Interviewer: The target is the carboxypeptidase regulatory-like domain protein from Bacteriovorax sp. DB6_IX: MFIALFTTSLLAAPIKGKLYAETKCLKEDTGQLFIAAKSKLIYQIELPPRGSFQVDLPAGEYRVSYIMKNGCSANQTITHKNKAQSMGLKVRK

The starting nanobody, numbered sequentially along its chain, is: QVQLVESGGGLVQAGGSLRLSCAASGFTSIIIFMAWYRQAPGKEREWVAAITGVDGLTKYADSVKGRFTISRDNAKNTVYLQMNSLKPEDTAVYYCYVDSDGEYWGQGTQVTVSA

In silico complex, binder last:
Amino acid sequence: MFIALFTTSLLAAPIKGKLYAETKCLKEDTGQLFIAAKSKLIYQIELPPRGSFQVDLPAGEYRVSYIMKNGCSANQTITHKNKAQSMGLKVRK
Amino acid sequence: QVQLVESGGGLVQAGGSLRLSCAASGFTSIIIFMAWYRQAPGKEREWVAAITGVDGLTKYADSVKGRFTISRDNAKNTVYLQMNSLKPEDTAVYYCYVDSDGEYWGQGTQVTVSA
């Protein structure tokens, strides 16, 4: 009796991100970071306005957005490939 | 094509109320958050309120807390701003804003609050 084995692999690589906030944005302690693909929210992470994050994601297009209670925000669309990637977000009013 | 249609602006006496609406259509990507901004003559545009697209968390500028309420109707992709206890300093053009696969702005609706 022969058993056929199917293997699938999804390549994921880290995205490391850093938030760079204007001084006037530091009146609040935290904001919400969102990472979304076209149709799906993937991560929602509470971070300080000068915080950092790391997530593993497959290759694709992602929207990375950050918003604070004081209206300070940042957003960026990125193309992620099958290797480690760094990004920065400028948080401002 | 993406459209943001604002309505509900007008002239009101101090202490009165208005409700602004912004209907969003044509989005093929998830909406991350929706917001209202305003700009008075000779001043910079300022953020007023926001609501997150997924979990509906609301955020307000200090100057409007307790007087304004942001809400949304997910079935219609419409965001509302209920403005109560209006003051002359609330006089401005109010702009709808959407964060999705990019930034999208409405054309604005005038709110005028008379003494």
């Amino acid at each position: 009796m022969f058993i056929a084995l199917f293997t699938t692999s999804l390549l994921a690589a880290p995205i490391k991100g850093k938030l760079y906030a204007e001084t006037k944005c530091l009146k609040e302690d935290t904001g919400q970071l969102f990472i979304a693909a076209k149709s799906k929210l993937i991560y929602q992470i509470e971070l300080p306005p000068r915080g950092s994050f790391q997530v593993d994601l497959p290759a694709g297009e992602y929207r990375v957005s950050y918003i604070m209670k004081n209206g300070c925000s940042a957003n960026q669309t990125i193309t992620h490939k099958n290797k480690a990637q760094s990004m920065g977000l400028k948080v401002r009013k | 094509q993406v459209q943001l249609v604002e309505s509900g602006g007008g002239l009101v006496q101090a202490g009165g109320s208005l409700r602004l609406s912004c209907a969003a259509s044509g989005f093929t990507s998830i909406i991350i958050f929706m917001a209202w901004y305003r700009q008075a003559p000779g001043k910079e545009r300022e953020w007023v309120a926001a609501i997150t697209g997924v979990d509906g968390l609301t955020k307000y500028a200090d100057s409007v807390k307790g007087r304004f309420t942001i809400s949304r109707d997910n079935a219609k992709n419409t965001v509302y701003l209920q403005m109560n206890s209006l003051k002359p300093e609330d006089t401005a053009v109010y702009y709808c804003y959407v964060d999705s696969d990019g930034e999208y702005w409405g054309q604005g609706t005038q709110v005028t609050v008379s003494a």

Designer: Every structure and binding outcome here is predicted, and none is measured.

Interviewer: S to E at position 100, in the binder's CDR3: good idea or bad idea for binding?

Designer: Bad idea; predicted binding drops sharply. Serine only grazes the target's R63, and with glutamate the binder has no reliable placement. An acid near arginine sounds attractive, but the longer side chain may not fit.

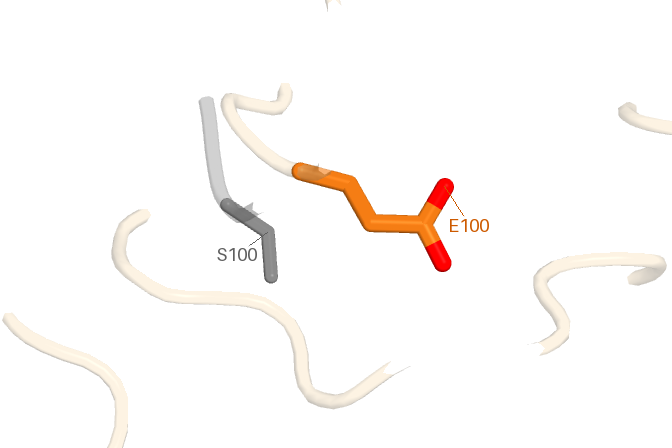
S to E at position 100, with the old side chain gray and the new one orange; target residues, blue in close-ups, are too distant to appear here. Here and below, any dashes link polar atoms that lie close in one sampled model; only those that persist from model to model count as bonds in the text.

Interviewer: Rate F to L at position 33 in CDR1, together with D to Y at position 101 in CDR3: helps, hurts, or neutral?

Designer: Hurts, by prediction. Leucine keeps phenylalanine's contact with target I67. Where D101 only skims target R63 and T77, tyrosine lies against both, plus A36, A37, K38, E61 and Y62, and hydrogen bonds to the target backbone. Meanwhile, binder E103 loses target N75. The broader contact brings no net benefit, and neither replacement can be blamed alone.

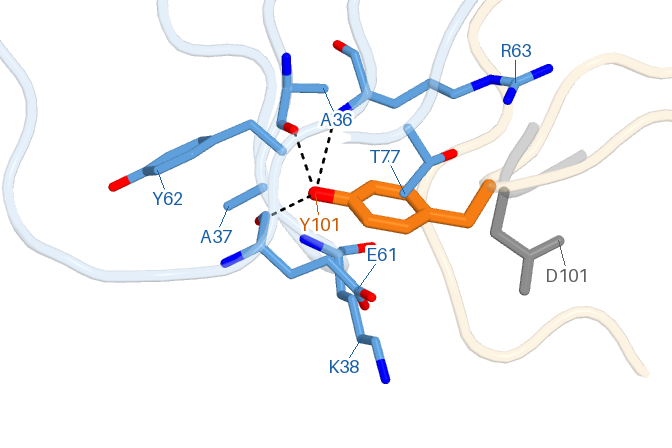
D to Y at position 101, with target residues including A36, K38, E61 and R63.

Interviewer: Claim: F to Y at position 33 makes a better binder. Agree or disagree?

Designer: Agree, it is predicted to bind better. Both rings rest on I67, in a target strand, so the contacts don't explain the gain. Tyrosine's hydroxyl may suit the polar surroundings. This candidate becomes the parent sequence, the one we build on.

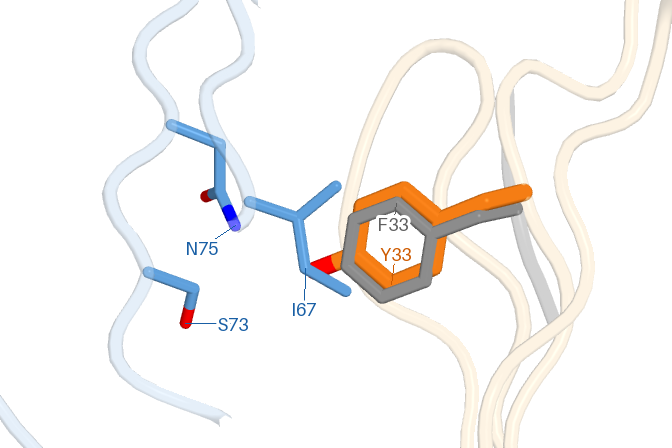
F to Y at position 33, with target I67, S73 and N75.

Interviewer: I only have budget for improvements. Does I to W at position 32 qualify?

Designer: It doesn't; computed binding falls steeply. This CDR1 isoleucine nestles against target F34, A36, R63 and S65, whereas the tryptophan candidate finds no convincing way to dock. The site is probably too snug for a double ring.

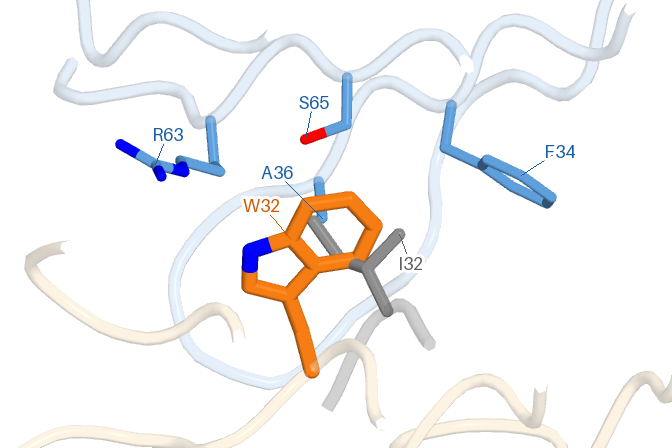
I to W at position 32, with target F34, A36, R63 and S65.

Interviewer: Tell me plainly whether S to Q at position 29, in CDR1, helps or harms.

Designer: It harms predicted binding. Serine sits against K38 in a target loop. Glutamine keeps that contact and adds a hydrogen bond to the K38 backbone, so the contacts leave the loss unexplained. Perhaps restraining a flexible polar chain costs more than the bond returns.

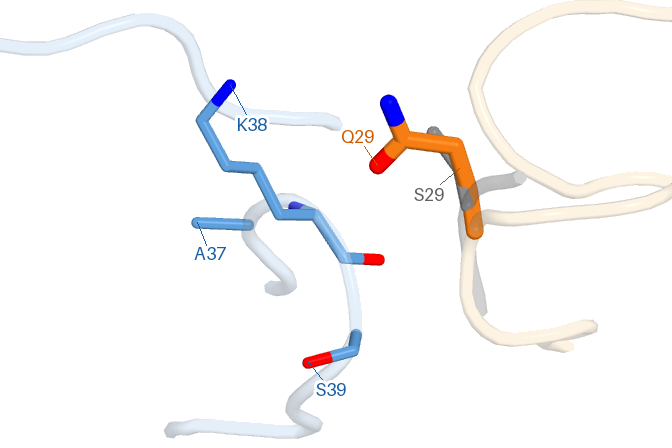
S to Q at position 29, with target A37, K38 and S39.

Interviewer: Sort D to P at position 99 into a bin: stronger binder, weaker binder, or no change.

Designer: Much weaker, as modelled. In CDR3, D99 forms a salt bridge with target R63 and a hydrogen bond with target S65. Proline's side chain can make neither and may also distort the loop. No dependable complex emerges.

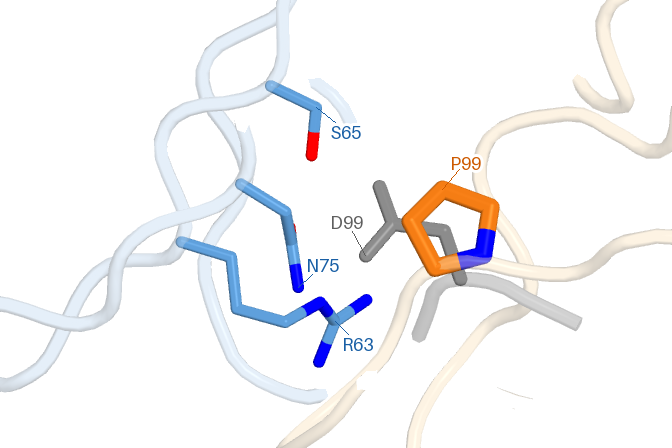
D to P at position 99, with target R63, S65 and N75.

Interviewer: Is Y to H at position 33 a good idea or a bad one?

Designer: A bad one; expected affinity drops. Histidine still meets target I67, but its smaller, more polar ring probably covers that hydrophobic side chain less well. The parent sequence keeps Y33.

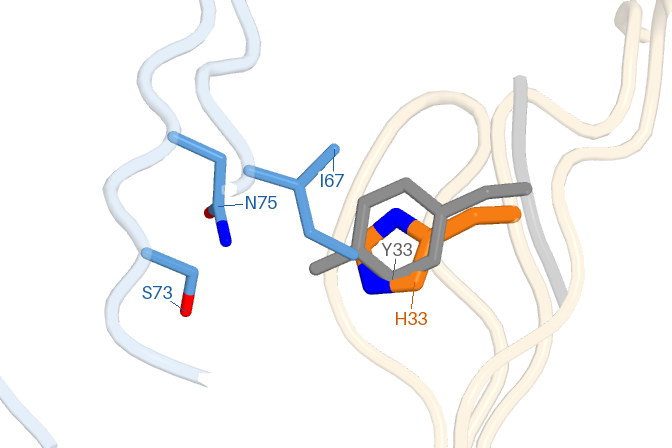
Y to H at position 33, with target I67, S73 and N75.

Interviewer: How do you rate S to W at position 29 combined with D to R at position 99?

Designer: It hurts predicted binding badly. The parent sequence touches target K38 through S29 and holds target R63 and S65 through D99, while this candidate has no trustworthy bound arrangement. I suspect the positive charge placed beside R63, though the pair doesn't separate the two effects.

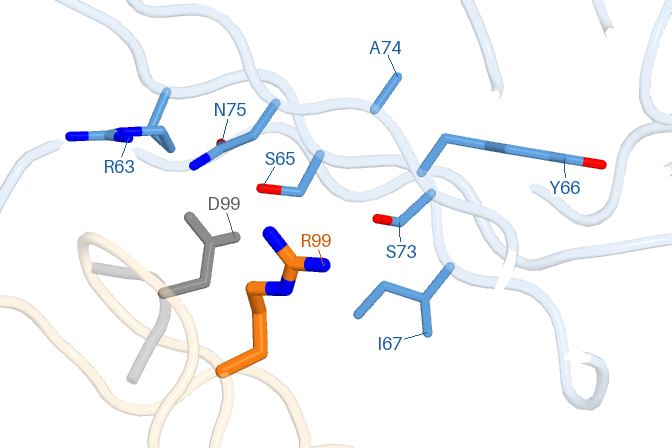
D to R at position 99, with target residues including R63, S65, I67 and N75.

Interviewer: Suppose I claim that S to N at position 100 beats the parent sequence. Do you agree?

Designer: I disagree; it is predicted to bind far worse. In the parent sequence, S100 makes a backbone hydrogen bond with target R63, and with asparagine the docking becomes uncertain. Glutamate fares similarly, which suggests that this stretch of CDR3 needs a small residue.

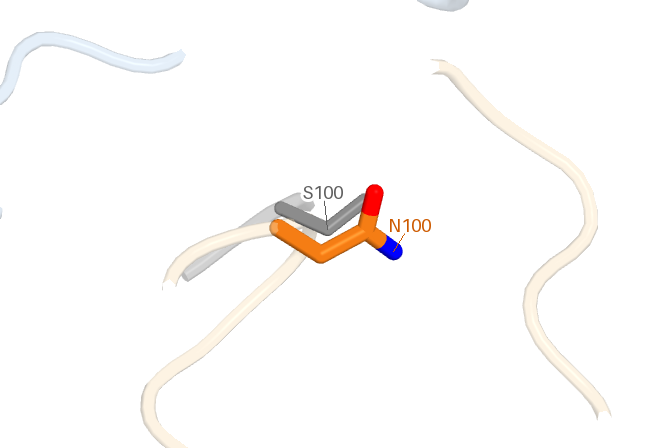
S to N at position 100, with no target residue near enough to be drawn.

Interviewer: Does S to W at position 29, with G to A at position 102 in CDR3, earn a place in my budget?

Designer: It does; modelled binding goes up. Serine reaches only target K38, but tryptophan spreads across A37, K38, E61, Y62 and R63, and binder I30 gains target A36. Alanine, like glycine, just brushes target R63. The broad ring plausibly buries more surface, and alanine could stiffen CDR3, so the credit stays with the pair. Both join Y33 in the parent sequence.

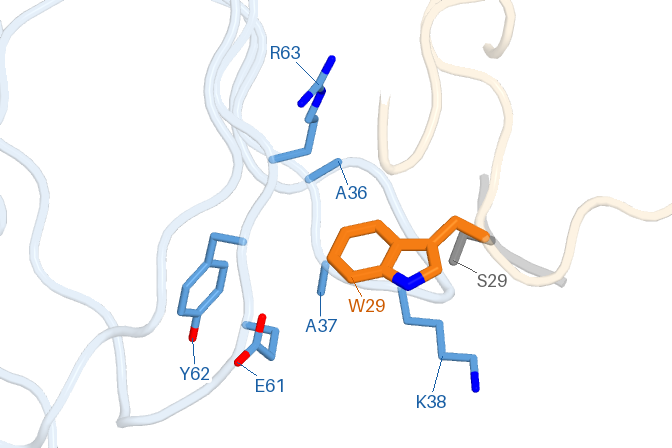
S to W at position 29, with target A36, A37, K38, E61, Y62 and R63.

Interviewer: Does D to G at position 55, in CDR2, help or harm?

Designer: Neither, really; predicted binding holds steady. Aspartate hardly reaches target Q44 and glycine has no lasting contact, so there seems little to lose. The parent sequence retains D55.

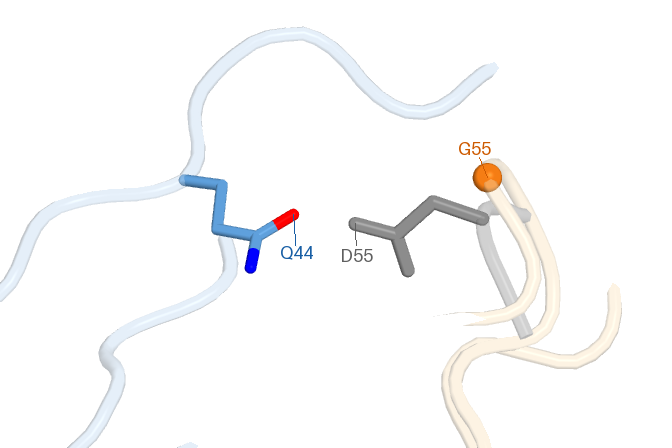
D to G at position 55, with target Q44.

Interviewer: Which bin takes D to I at position 99: stronger, weaker, or unchanged?

Designer: Far weaker, in the prediction. Isoleucine leans on target S65 and I67, but the R63 salt bridge and S65 hydrogen bond are gone. Binder I30, W47 and K59 also lose contact with target A36, N70 and K69, respectively. Hydrophobic contact apparently cannot stand in for the charge pair.

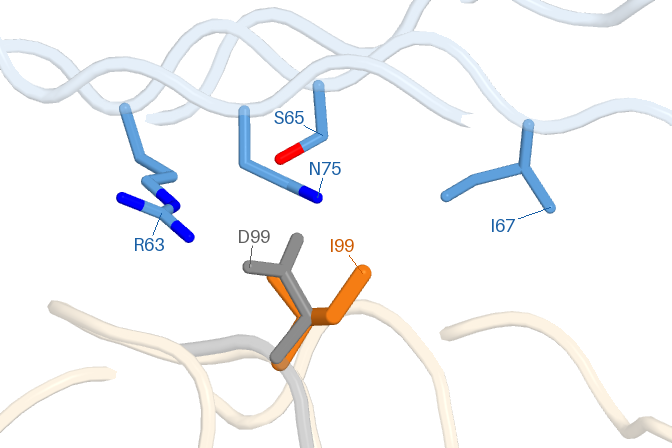
D to I at position 99, with target R63, S65, I67 and N75.

Interviewer: D to L at position 101: good idea or bad?

Designer: Bad; computed affinity falls. Leucine preserves the backbone hydrogen bonds with target R63 and T77 and adds packing against T77, so the contacts offer no clear cause. Aspartate's negative charge may be useful near R63, which would also fit the earlier candidate carrying Y101.

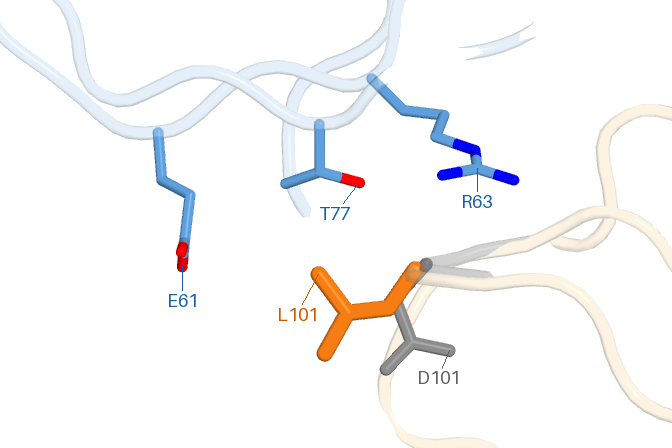
D to L at position 101, with target E61, R63 and T77.

Interviewer: Rate L to D at position 57, in CDR2: helpful, hurtful, or neutral?

Designer: Helpful, according to the prediction. The residue itself does little directly, trading a faint contact with target Q44 for one with target Q32. But binder K59 gains a hydrogen bond to Q32 and settles against target I67 and M68. Aspartate may help orient that lysine. D57 enters the parent sequence.

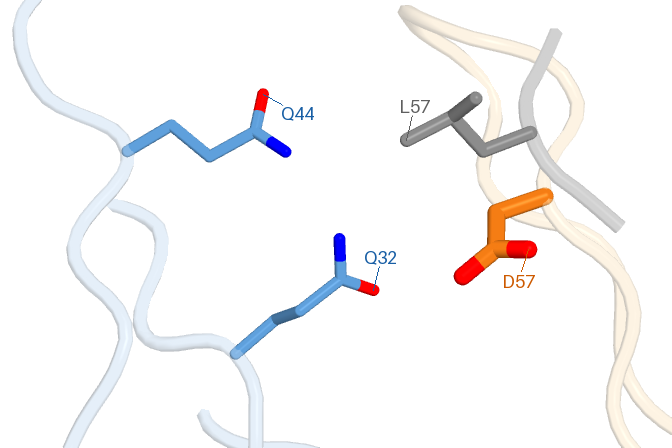
L to D at position 57, with target Q32 and Q44.

Interviewer: Claim: with D57 present, D to G at position 55 improves binding. Agree or disagree?

Designer: Disagree; predicted binding is about equal. D55 now has a hydrogen bond to target Q44, which glycine gives up, and binder I32 loses target A36, R63 and S65. Binder D57 gains a hydrogen bond to target Q32, which may compensate. D55 stays.

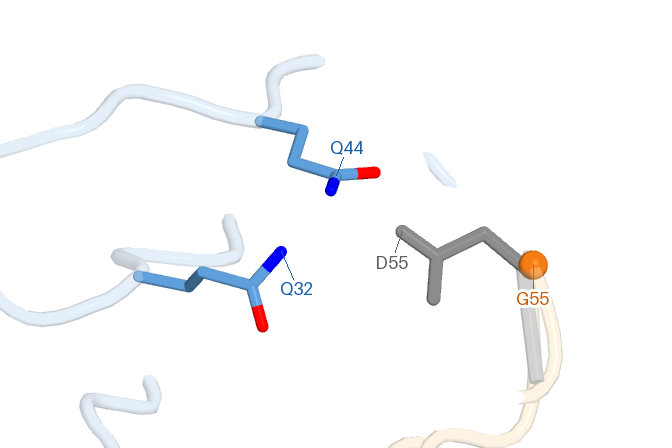
D to G at position 55, with target Q32 and Q44.

Interviewer: Does T to Q at position 52, in CDR2, qualify for my budget?

Designer: It doesn't; expected binding goes down. Either residue touches target F34, but with glutamine, binder D55, K59 and D101 lose their hydrogen bonds to target Q44, Q32 and R63, respectively. The longer chain may nudge the binder out of alignment.

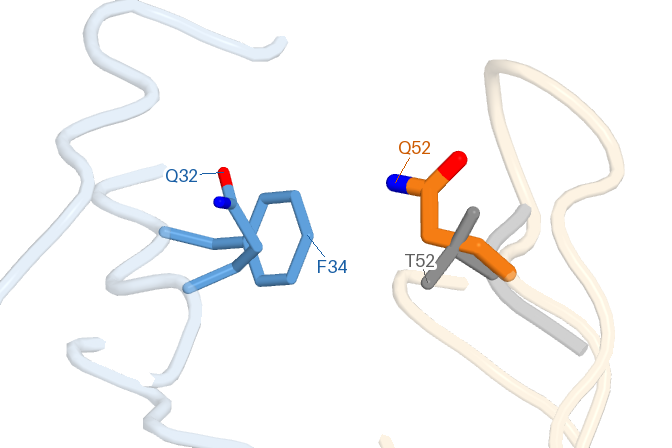
T to Q at position 52, with target Q32 and F34.

Interviewer: Plainly, does T to Y at position 52 help or harm?

Designer: It harms modelled binding greatly. Tyrosine still meets target F34, and binder E44 gains a salt bridge with target K24. Yet the hydrogen bonds from binder D55 and K59 to target Q44 and Q32 disappear, as does K59's contact with target I67. As with glutamine, extra bulk seems to displace the neighbours.

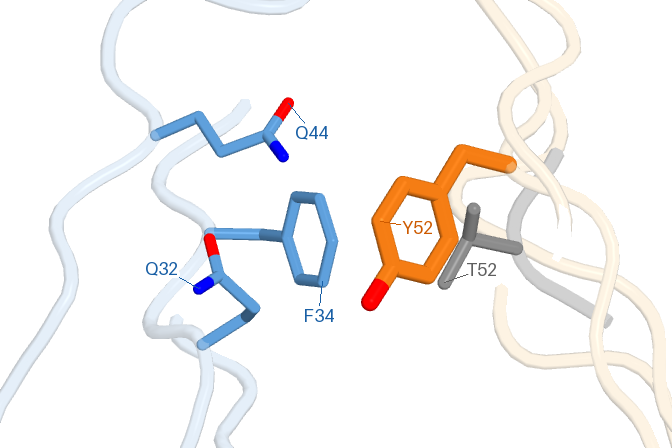
T to Y at position 52, with target Q32, F34 and Q44.

Interviewer: Which candidate comes out best overall?

Designer: The one combining S to W at position 29, F to Y at position 33, L to D at position 57 and G to A at position 102. It is predicted to bind far better than the starting nanobody, with a confidently modelled interface.

Its sequence is: QVQLVESGGGLVQAGGSLRLSCAASGFTWIIIYMAWYRQAPGKEREWVAAITGVDGDTKYADSVKGRFTISRDNAKNTVYLQMNSLKPEDTAVYYCYVDSDAEYWGQGTQVTVSA

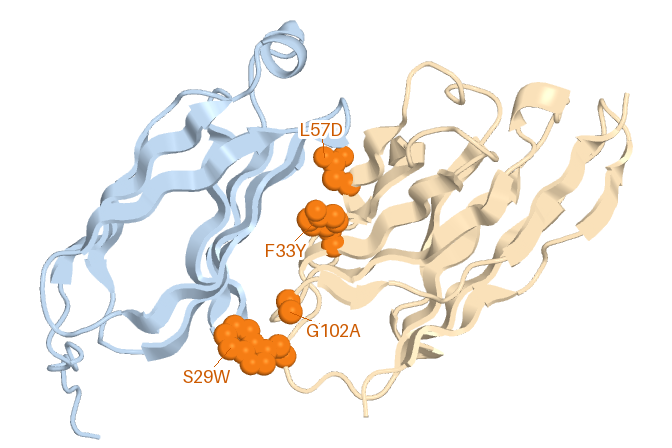
The whole final complex, with the target pale blue, the binder pale orange and the side chains that differ from the start as orange spheres.

Interviewer: So what does this target want from a binder?

Designer: The predictions favor aspartate at binder position 99, paired with target R63 and S65. Beside it, they favor a small S100 and an acidic D101, making backbone hydrogen bonds with the target, while binder Y97 and E103 hold target N75.

In CDR1, they favor a broad W29 over the target patch around K38 and Y62, at least alongside A102 in CDR3. Binder I30 pairs with the backbone of target K38, a compact I32 fits by target F34, and Y33 covers target I67. In CDR2, they favor a small T52 and an acidic D57, with K59 reaching target Q32.

The predictions argue against replacing binder D99, enlarging positions 32, 52 or 100, and assuming that added contacts alone mean tighter predicted binding.